Scientist: What surface does this antibody Fv cover on its target, the bacterial plasmid maintenance system killer protein?

Colleague: A mostly helical patch that mixes charged side chains with methionines and aromatic rings. Every structure and every verdict on binding here comes from computation, with nothing measured.

Scientist: The target sequence is: MKVRFRTAKYERLYRGTASGGGWDHGIVKSFRMRIQFLEDIDDERSLRSMKAWRYEKLSGKRSHQRSIRLNDQWRLIIELEQEDGEKVVVVHGIEDYH

The starting design is: VH: QVQLTESGPGLVAPSQSLSITCTVSGFSLTLYDMHWVRQPPGKGLEWLVVIWLNGEKYYNSALKSRLSISKDNSKSQVFLKMNSLQTDDTAMYYCARGFVMSYWGQGTTLTVSS VL: DIELTQSPATLSVTPGDSVSLSCRASQSVEIYLHWYQQKSHESPRLLIKYAIFPNSGIPSRFSGSGSGTDFTLSINSVETEDFGMYFCQQNNSSVPTFGGGTKLEIK

Modelled complex:
């Protein structure tokens, strides 16, 4: 799928020369590898088959958002969109479960 | 269209240095990881080096002292250098694009012979 | 480095047979195991990514299974164009590695 970033902060973390800032190296690795996977798959069915990643729709007012586990504390937040008939993943960022 | 084309010297004497260029088109080098992989005649694939899209470089452990990788984003070129060539460095050399190497060049043959 | 051991080294089969190729990792690579096909005088071709997902344009007779350390490439009803070399490759570590390959040849 195509991947787009809501903010430059997370685009720099993915592509970048950003050191890892306030992030643990393991989180930066997981973040990057999740986004690489999202670029390499055709749709969200492939995400659902990754049971350890706990792909889930958020509830209530956030029901347009999805989460993907990075570790016990951190999750990747995404939104699925369609642009010109193509599936697009919008990366919102990294969020604490709590 | 995505294209990768390797070019190199073809024949090099032992103890000399290899310099190979991968010229790409149809994408930006700032967006994709780039790898070098070699294959000796009649043998398997040996991964050599990557430059990750974030600029980090990782090398085959056995060859690290002899290898370097660089890129010129504006020229759409990736460069492999290998020092102290020996006859067992004779191989087909490929560049490949992506975290999963889904696009490959056709390769360039290097022969190390006196 | 993570070592990948492919078996068997050679498979001799008749077209129409179904086969399985094995790849075993020296430590867990999770899902970060990919399969390549290489025909004579050609560049490698990505078949299966992330252990189980076919790459675009790959015939449905190719499938992958496994996770962690034990992986299988299956070919249901081998066709004459399938003969060649098959390699597994991991990128779970920062140093990708290839297996030694399995040769699929006509019996």

I number each chain sequentially, marking heavy-chain residues H: and light-chain residues L:, and leaving target residues unprefixed.

The first step makes H:L53I and L:Y50F. The leucine rests against Y14 and R15, while the tyrosine lies against F37 and hydrogen-bonds to D40. Where does this variant stand relative to the start?

Colleague: Behind it in predicted binding, so the start remains the working design. The isoleucine reaches only R15. Phenylalanine still touches F37 and D40 but has no hydroxyl for the hydrogen bond. Either loss could be responsible.

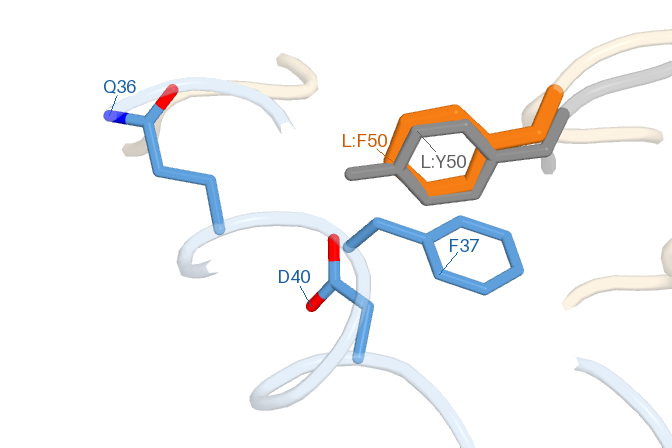
L:Y50F beside Q36, F37 and D40, with the old side chain gray, the new one orange and target residues blue. In every panel, a dashed line is a polar contact in that particular model; a bond that most other predictions lack is treated as absent in the text.

Scientist: Next, L:Y50W replaces that same tyrosine, and L:N91F replaces an asparagine that grazes M33. Keep or toss?

Colleague: Toss; predicted binding worsens sharply. Tryptophan adds contact with Q36 but makes no hydrogen bond to D40, and the phenylalanine only brushes K29 and M33. The heavy chain gains contacts, while L:K49 loses its bond to the D40 backbone and L:I31 leaves F37. The extra bulk may shift the binder.

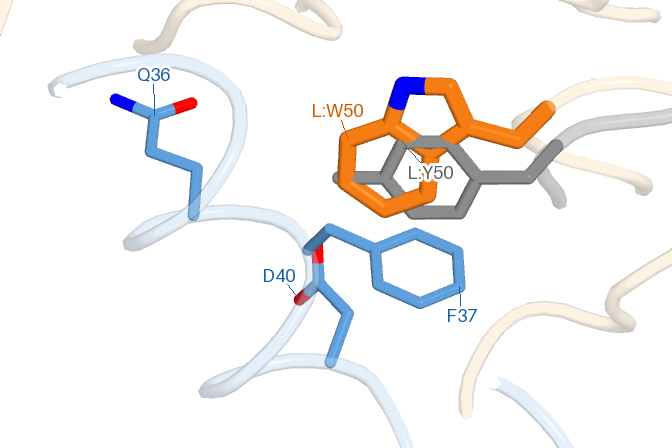
L:Y50W with target residues Q36, F37 and D40.

Scientist: L:K49L changes that lysine, a framework residue bonded to the D40 backbone. It comes with L:I52Y, where the isoleucine skims S49 and M50. Where does the pair land?

Colleague: Below the working design, in the prediction. Leucine touches D40, but its side chain cannot hydrogen-bond. The tyrosine finds no lasting contact, and L:I31 slips off F37. Losing a polar anchor plausibly contributes.

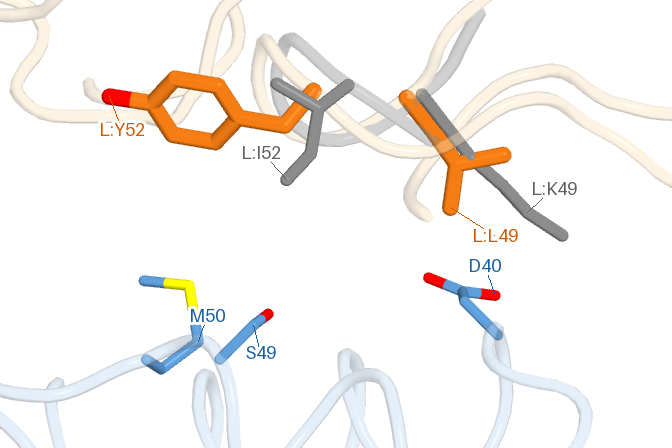
L:K49L and L:I52Y with D40, S49 and M50.

Scientist: H:F99V replaces the CDR-H3 ring that sits against M33 and Q36, while L:K49N changes the lysine at D40. Gain, loss or neutral?

Colleague: A large predicted loss. The model cannot place this variant reliably, so there are no new contacts to read. Both replacements are shorter and may fall short of their partners.

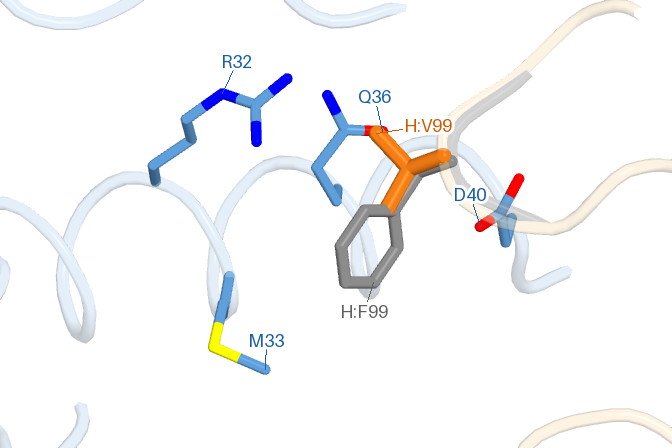
H:F99V with R32, M33, Q36 and D40, the variant overlaid on the earlier design's pose.

Scientist: In CDR-L3 we have L:N92L and L:S94D. The asparagine's backbone hydrogen-bonds to K29, and the serine has no regular partner. Is the pair expected to enhance or reduce affinity?

Colleague: It is expected to enhance it, and both changes enter the working design. Leucine preserves the bond, which needs only the main chain, and the aspartate forms a salt bridge with K29. That charge pairing is the likely benefit, though neither change is tested alone.

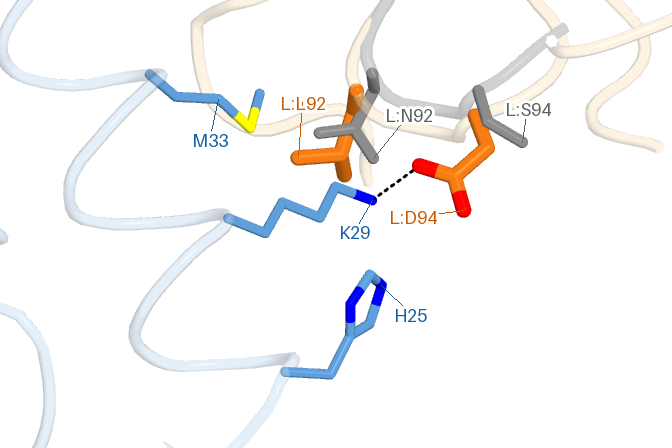
L:N92L and L:S94D with H25, K29 and M33.

Scientist: Now H:F99V, at the ring against M33 and Q36, is paired with L:S93V, whose serine just brushes K29. Where does this variant stand?

Colleague: Far behind in predicted binding, again without a trustworthy placement. Both variants with valine at H:99 behave this way despite different companion changes, which suggests that the phenylalanine helps seat the binder.

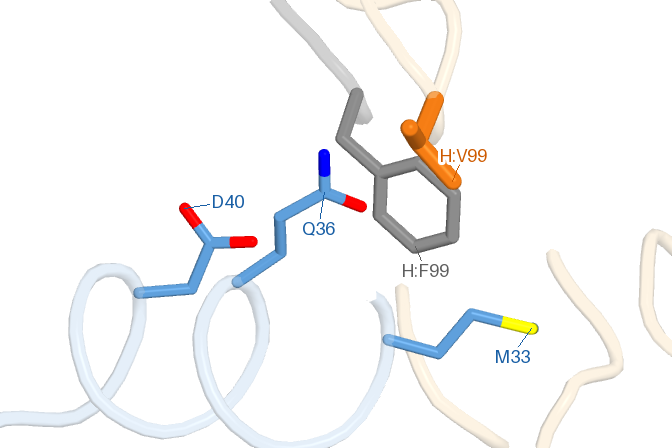
H:F99V with M33, Q36 and D40.

Scientist: H:E56S replaces a glutamate that forms a salt bridge with R32 in the working design, and L:S93R replaces the serine near K29. Keep or toss?

Colleague: Toss; modelled binding worsens. The new serine has no stable contact, and the arginine only grazes K29. Removing an acid and adding a base probably both suit this positively charged area poorly.

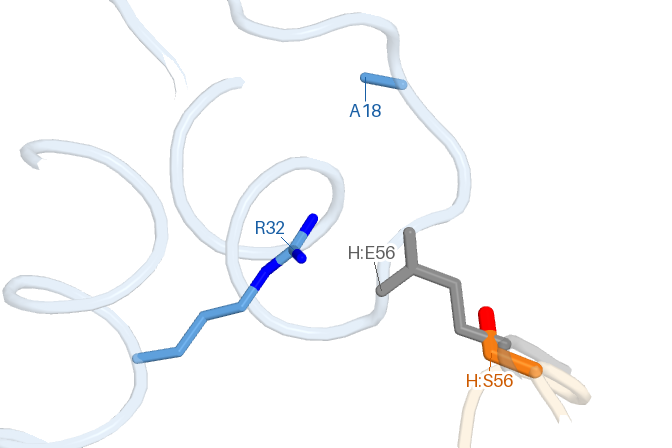
H:E56S with A18 and R32.

Scientist: Then come H:N54T and H:G55N. The asparagine touches G16, and the glycine makes no consistent contact. Where do they land?

Colleague: About on par in the prediction, so the working design stays as it is. Threonine touches R15 as well as G16, and the new asparagine has no regular partner. The added contact may be worth little, or the two changes may offset each other.

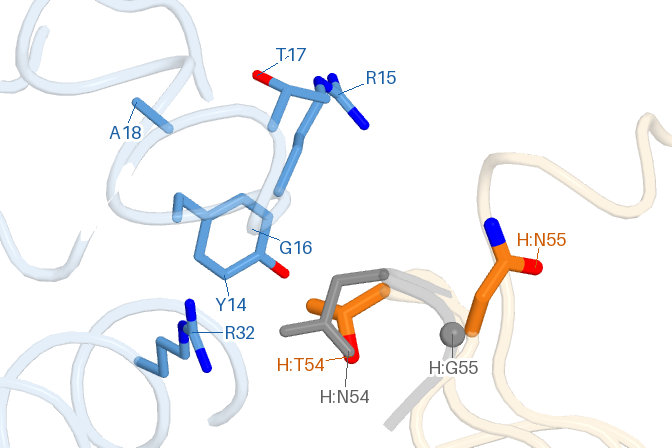
H:N54T and H:G55N with Y14, R15, G16, T17, A18 and R32.

Scientist: H:L53F changes the leucine now resting on R15, and H:F99Q changes the ring on M33 and Q36. Gain, loss or neutral?

Colleague: A large predicted loss, even though contacts multiply. The new phenylalanine touches R15, G16 and R32, and the glutamine touches R32, M33 and Q36. H:D33 gains a salt bridge with R32, but L:K49 loses its bond to the D40 backbone. Like valine, glutamine may be a poor substitute for a broad nonpolar ring against methionine.

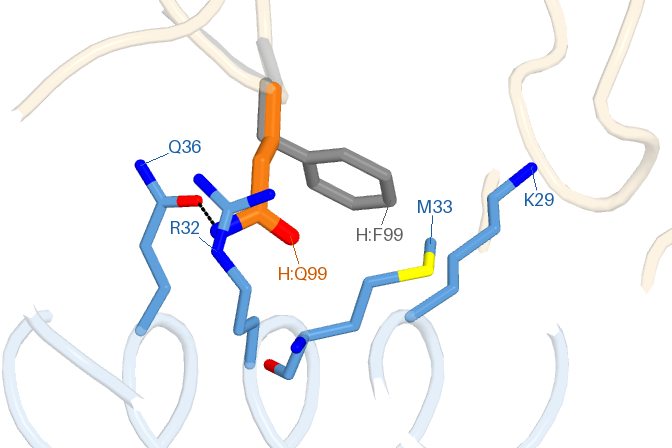
H:F99Q with K29, R32, M33 and Q36, the old binder overlaid on the new pose.

Scientist: What about L:Y32W with L:Y50L? The first tyrosine contacts M33 and hydrogen-bonds to R34, and the second holds F37 and D40. Enhancing or reducing?

Colleague: Expected to be strongly reducing. Tryptophan keeps M33 but loses the R34 bond. Leucine leaves D40 and sits against M33, F37 and W53, while L:K49 trades its backbone bond for a salt bridge with D40. Both tyrosines seem to serve as ring and polar partner at once, which neither replacement manages here.

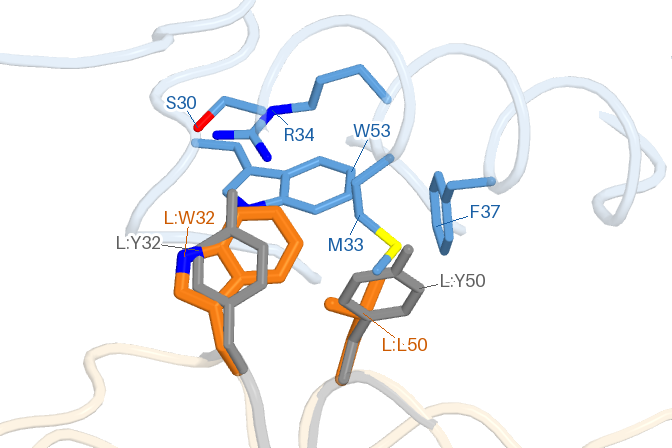
L:Y50L and L:Y32W with S30, M33, R34, F37 and W53, the old binder overlaid on the new pose.

Scientist: H:L31D replaces a leucine that now only skims R15, together with H:N54T at the asparagine beside G16. Where does this variant stand?

Colleague: Ahead in predicted binding, and both changes are carried forward. The aspartate forms a salt bridge with R15, and the H:T30 backbone gains a hydrogen bond to the same arginine. The threonine touches R15, G16 and R32. Since H:N54T made little difference in its earlier pairing, the aspartate is the likelier cause, although the two could cooperate.

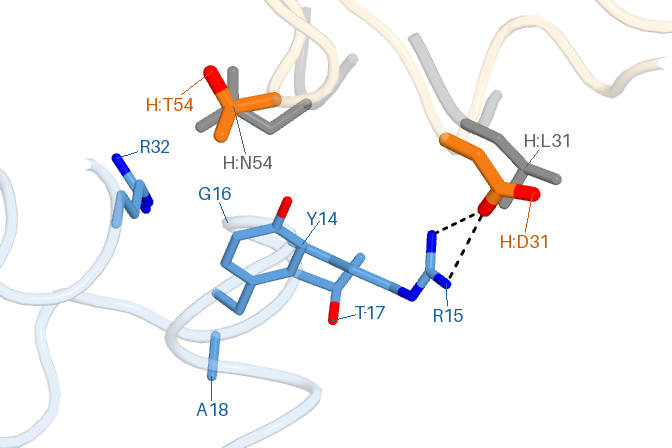
H:N54T and H:L31D with Y14, R15, G16, T17, A18 and R32.

Scientist: Next are H:L53M, at the leucine against Y14 and R15, and L:F53W, at a ring touching F37, S46 and M50. Keep or toss?

Colleague: Toss; predicted binding is much worse. Methionine retains Y14 but misses R15, and the H:T30 bond to R15 disappears. Tryptophan retains F37 and S46 but misses M50. Both replacements remain hydrophobic, so shape probably matters at one or both sites.

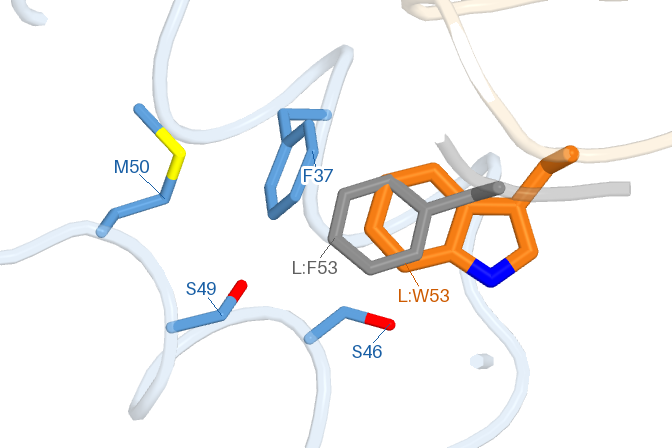
L:F53W with F37, S46, S49 and M50.

Scientist: H:D31T replaces the aspartate paired with R15, and H:V100P replaces a valine in faint contact with D40. Where does this land?

Colleague: Far below the working design, by prediction. Threonine only grazes R15, the H:T30 bond goes, and proline has no lasting contact. H:F99 also comes away from M33 and Q36, perhaps because the neighboring proline reshapes its loop. New contacts at H25 and K29 apparently do not compensate.

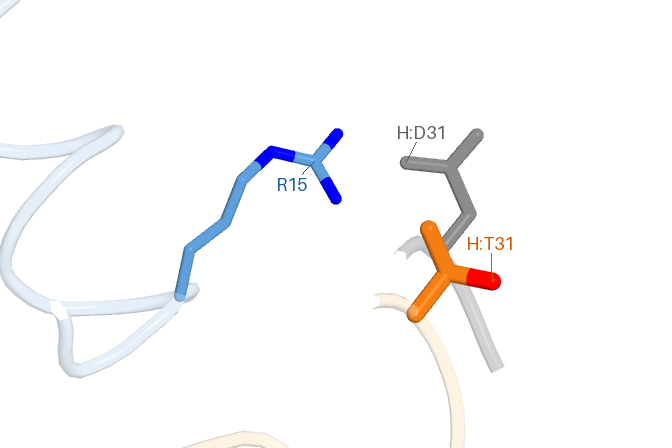
H:D31T with R15.

Scientist: H:W52Q changes a tryptophan with no consistent target contact, and L:I31F changes an isoleucine against M50 and W53. Gain, loss or neutral?

Colleague: A predicted gain, and both join the working design. The glutamine has no regular partner either, and the phenylalanine touches M50 but not W53, so the contacts do not explain the result. An aromatic ring can sit well against methionine, but that is only a guess here.

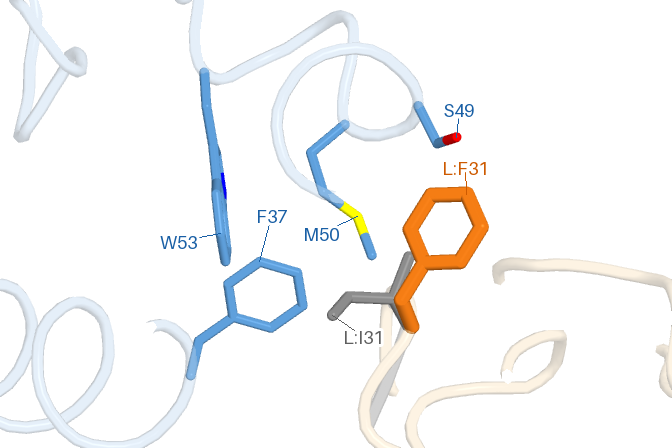
L:I31F with F37, S49, M50 and W53.

Scientist: H:T54E replaces the threonine on R15, while L:F31I returns the ring on M50 to isoleucine. Enhancing or reducing?

Colleague: Expected to be reducing. Isoleucine touches M50 and W53 again. The glutamate contacts R15 and G16 and forms a salt bridge with R32, but H:E56 loses its own bridge to R32. The two acids may compete for one arginine. The result also fits a preference for phenylalanine at L:31, without isolating it.

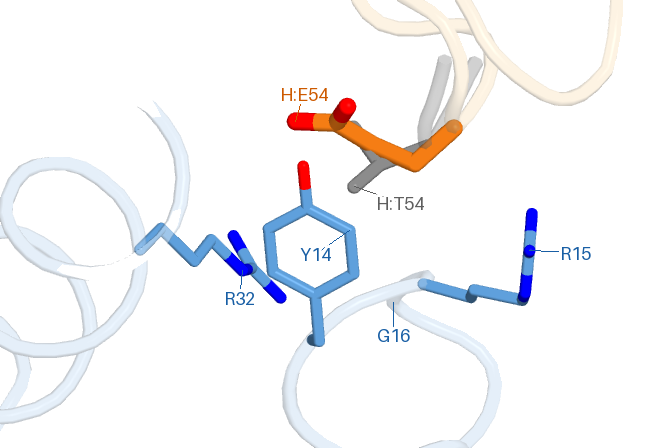
H:T54E with Y14, R15, G16 and R32.

Scientist: L:Y50E replaces the tyrosine on F37 and D40, and L:F53R replaces the ring against F37, S46, S49 and M50. Where does this variant stand?

Colleague: Far behind in predicted binding, with a placement too uncertain to interpret. Two charges replace the rings that covered F37, and the glutamate would sit near the like-charged D40. Either could disrupt the interface.

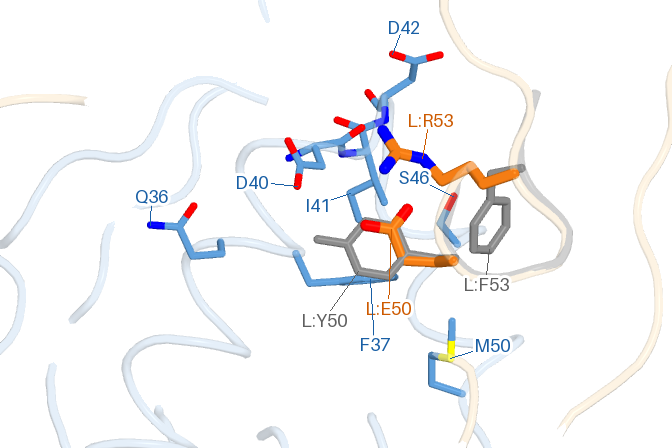
L:F53R and L:Y50E with Q36, F37, D40, I41, D42, S46 and M50, the variant overlaid on the earlier design's pose.

Scientist: Which design is best overall?

Colleague: The one carrying H:L31D, H:W52Q, H:N54T, L:I31F, L:N92L and L:S94D. It is predicted to bind far better than the start, and its interface is modelled with confidence.

Its sequence is: VH: QVQLTESGPGLVAPSQSLSITCTVSGFSLTDYDMHWVRQPPGKGLEWLVVIQLTGEKYYNSALKSRLSISKDNSKSQVFLKMNSLQTDDTAMYYCARGFVMSYWGQGTTLTVSS VL: DIELTQSPATLSVTPGDSVSLSCRASQSVEFYLHWYQQKSHESPRLLIKYAIFPNSGIPSRFSGSGSGTDFTLSINSVETEDFGMYFCQQNLSDVPTFGGGTKLEIK

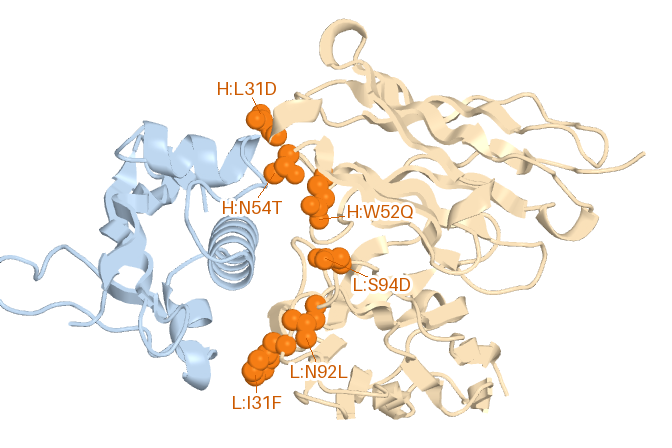
The whole final complex, with the target pale blue, the binder pale orange and side chains that differ from the start as orange spheres.

Scientist: So what does this target want from a binder?

Colleague: The predictions favor an acid for each of three basic residues: H:D31 for R15, H:E56 for R32 and L:D94 for K29. Backbone hydrogen bonds from H:T30 and L:L92 reinforce R15 and K29, and H:L53 fits against Y14 and R15.

For the nonpolar surface they favor aromatic rings, with H:F99 and L:Y32 on M33, L:F53 across F37 and M50, and L:F31 on M50. At D40 they favor hydrogen-bond donors, namely L:K49 for the backbone and L:Y50, which also covers F37.

Since all changes come in pairs, individual roles remain inferences. Still, the predictions argue against shrinking H:F99 or making it polar, putting proline beside it, replacing the contacting light-chain rings with tryptophan or charged residues, and crowding another acid onto R32. Extra contacts are a poor guide when they come at the cost of established hydrogen bonds and salt bridges.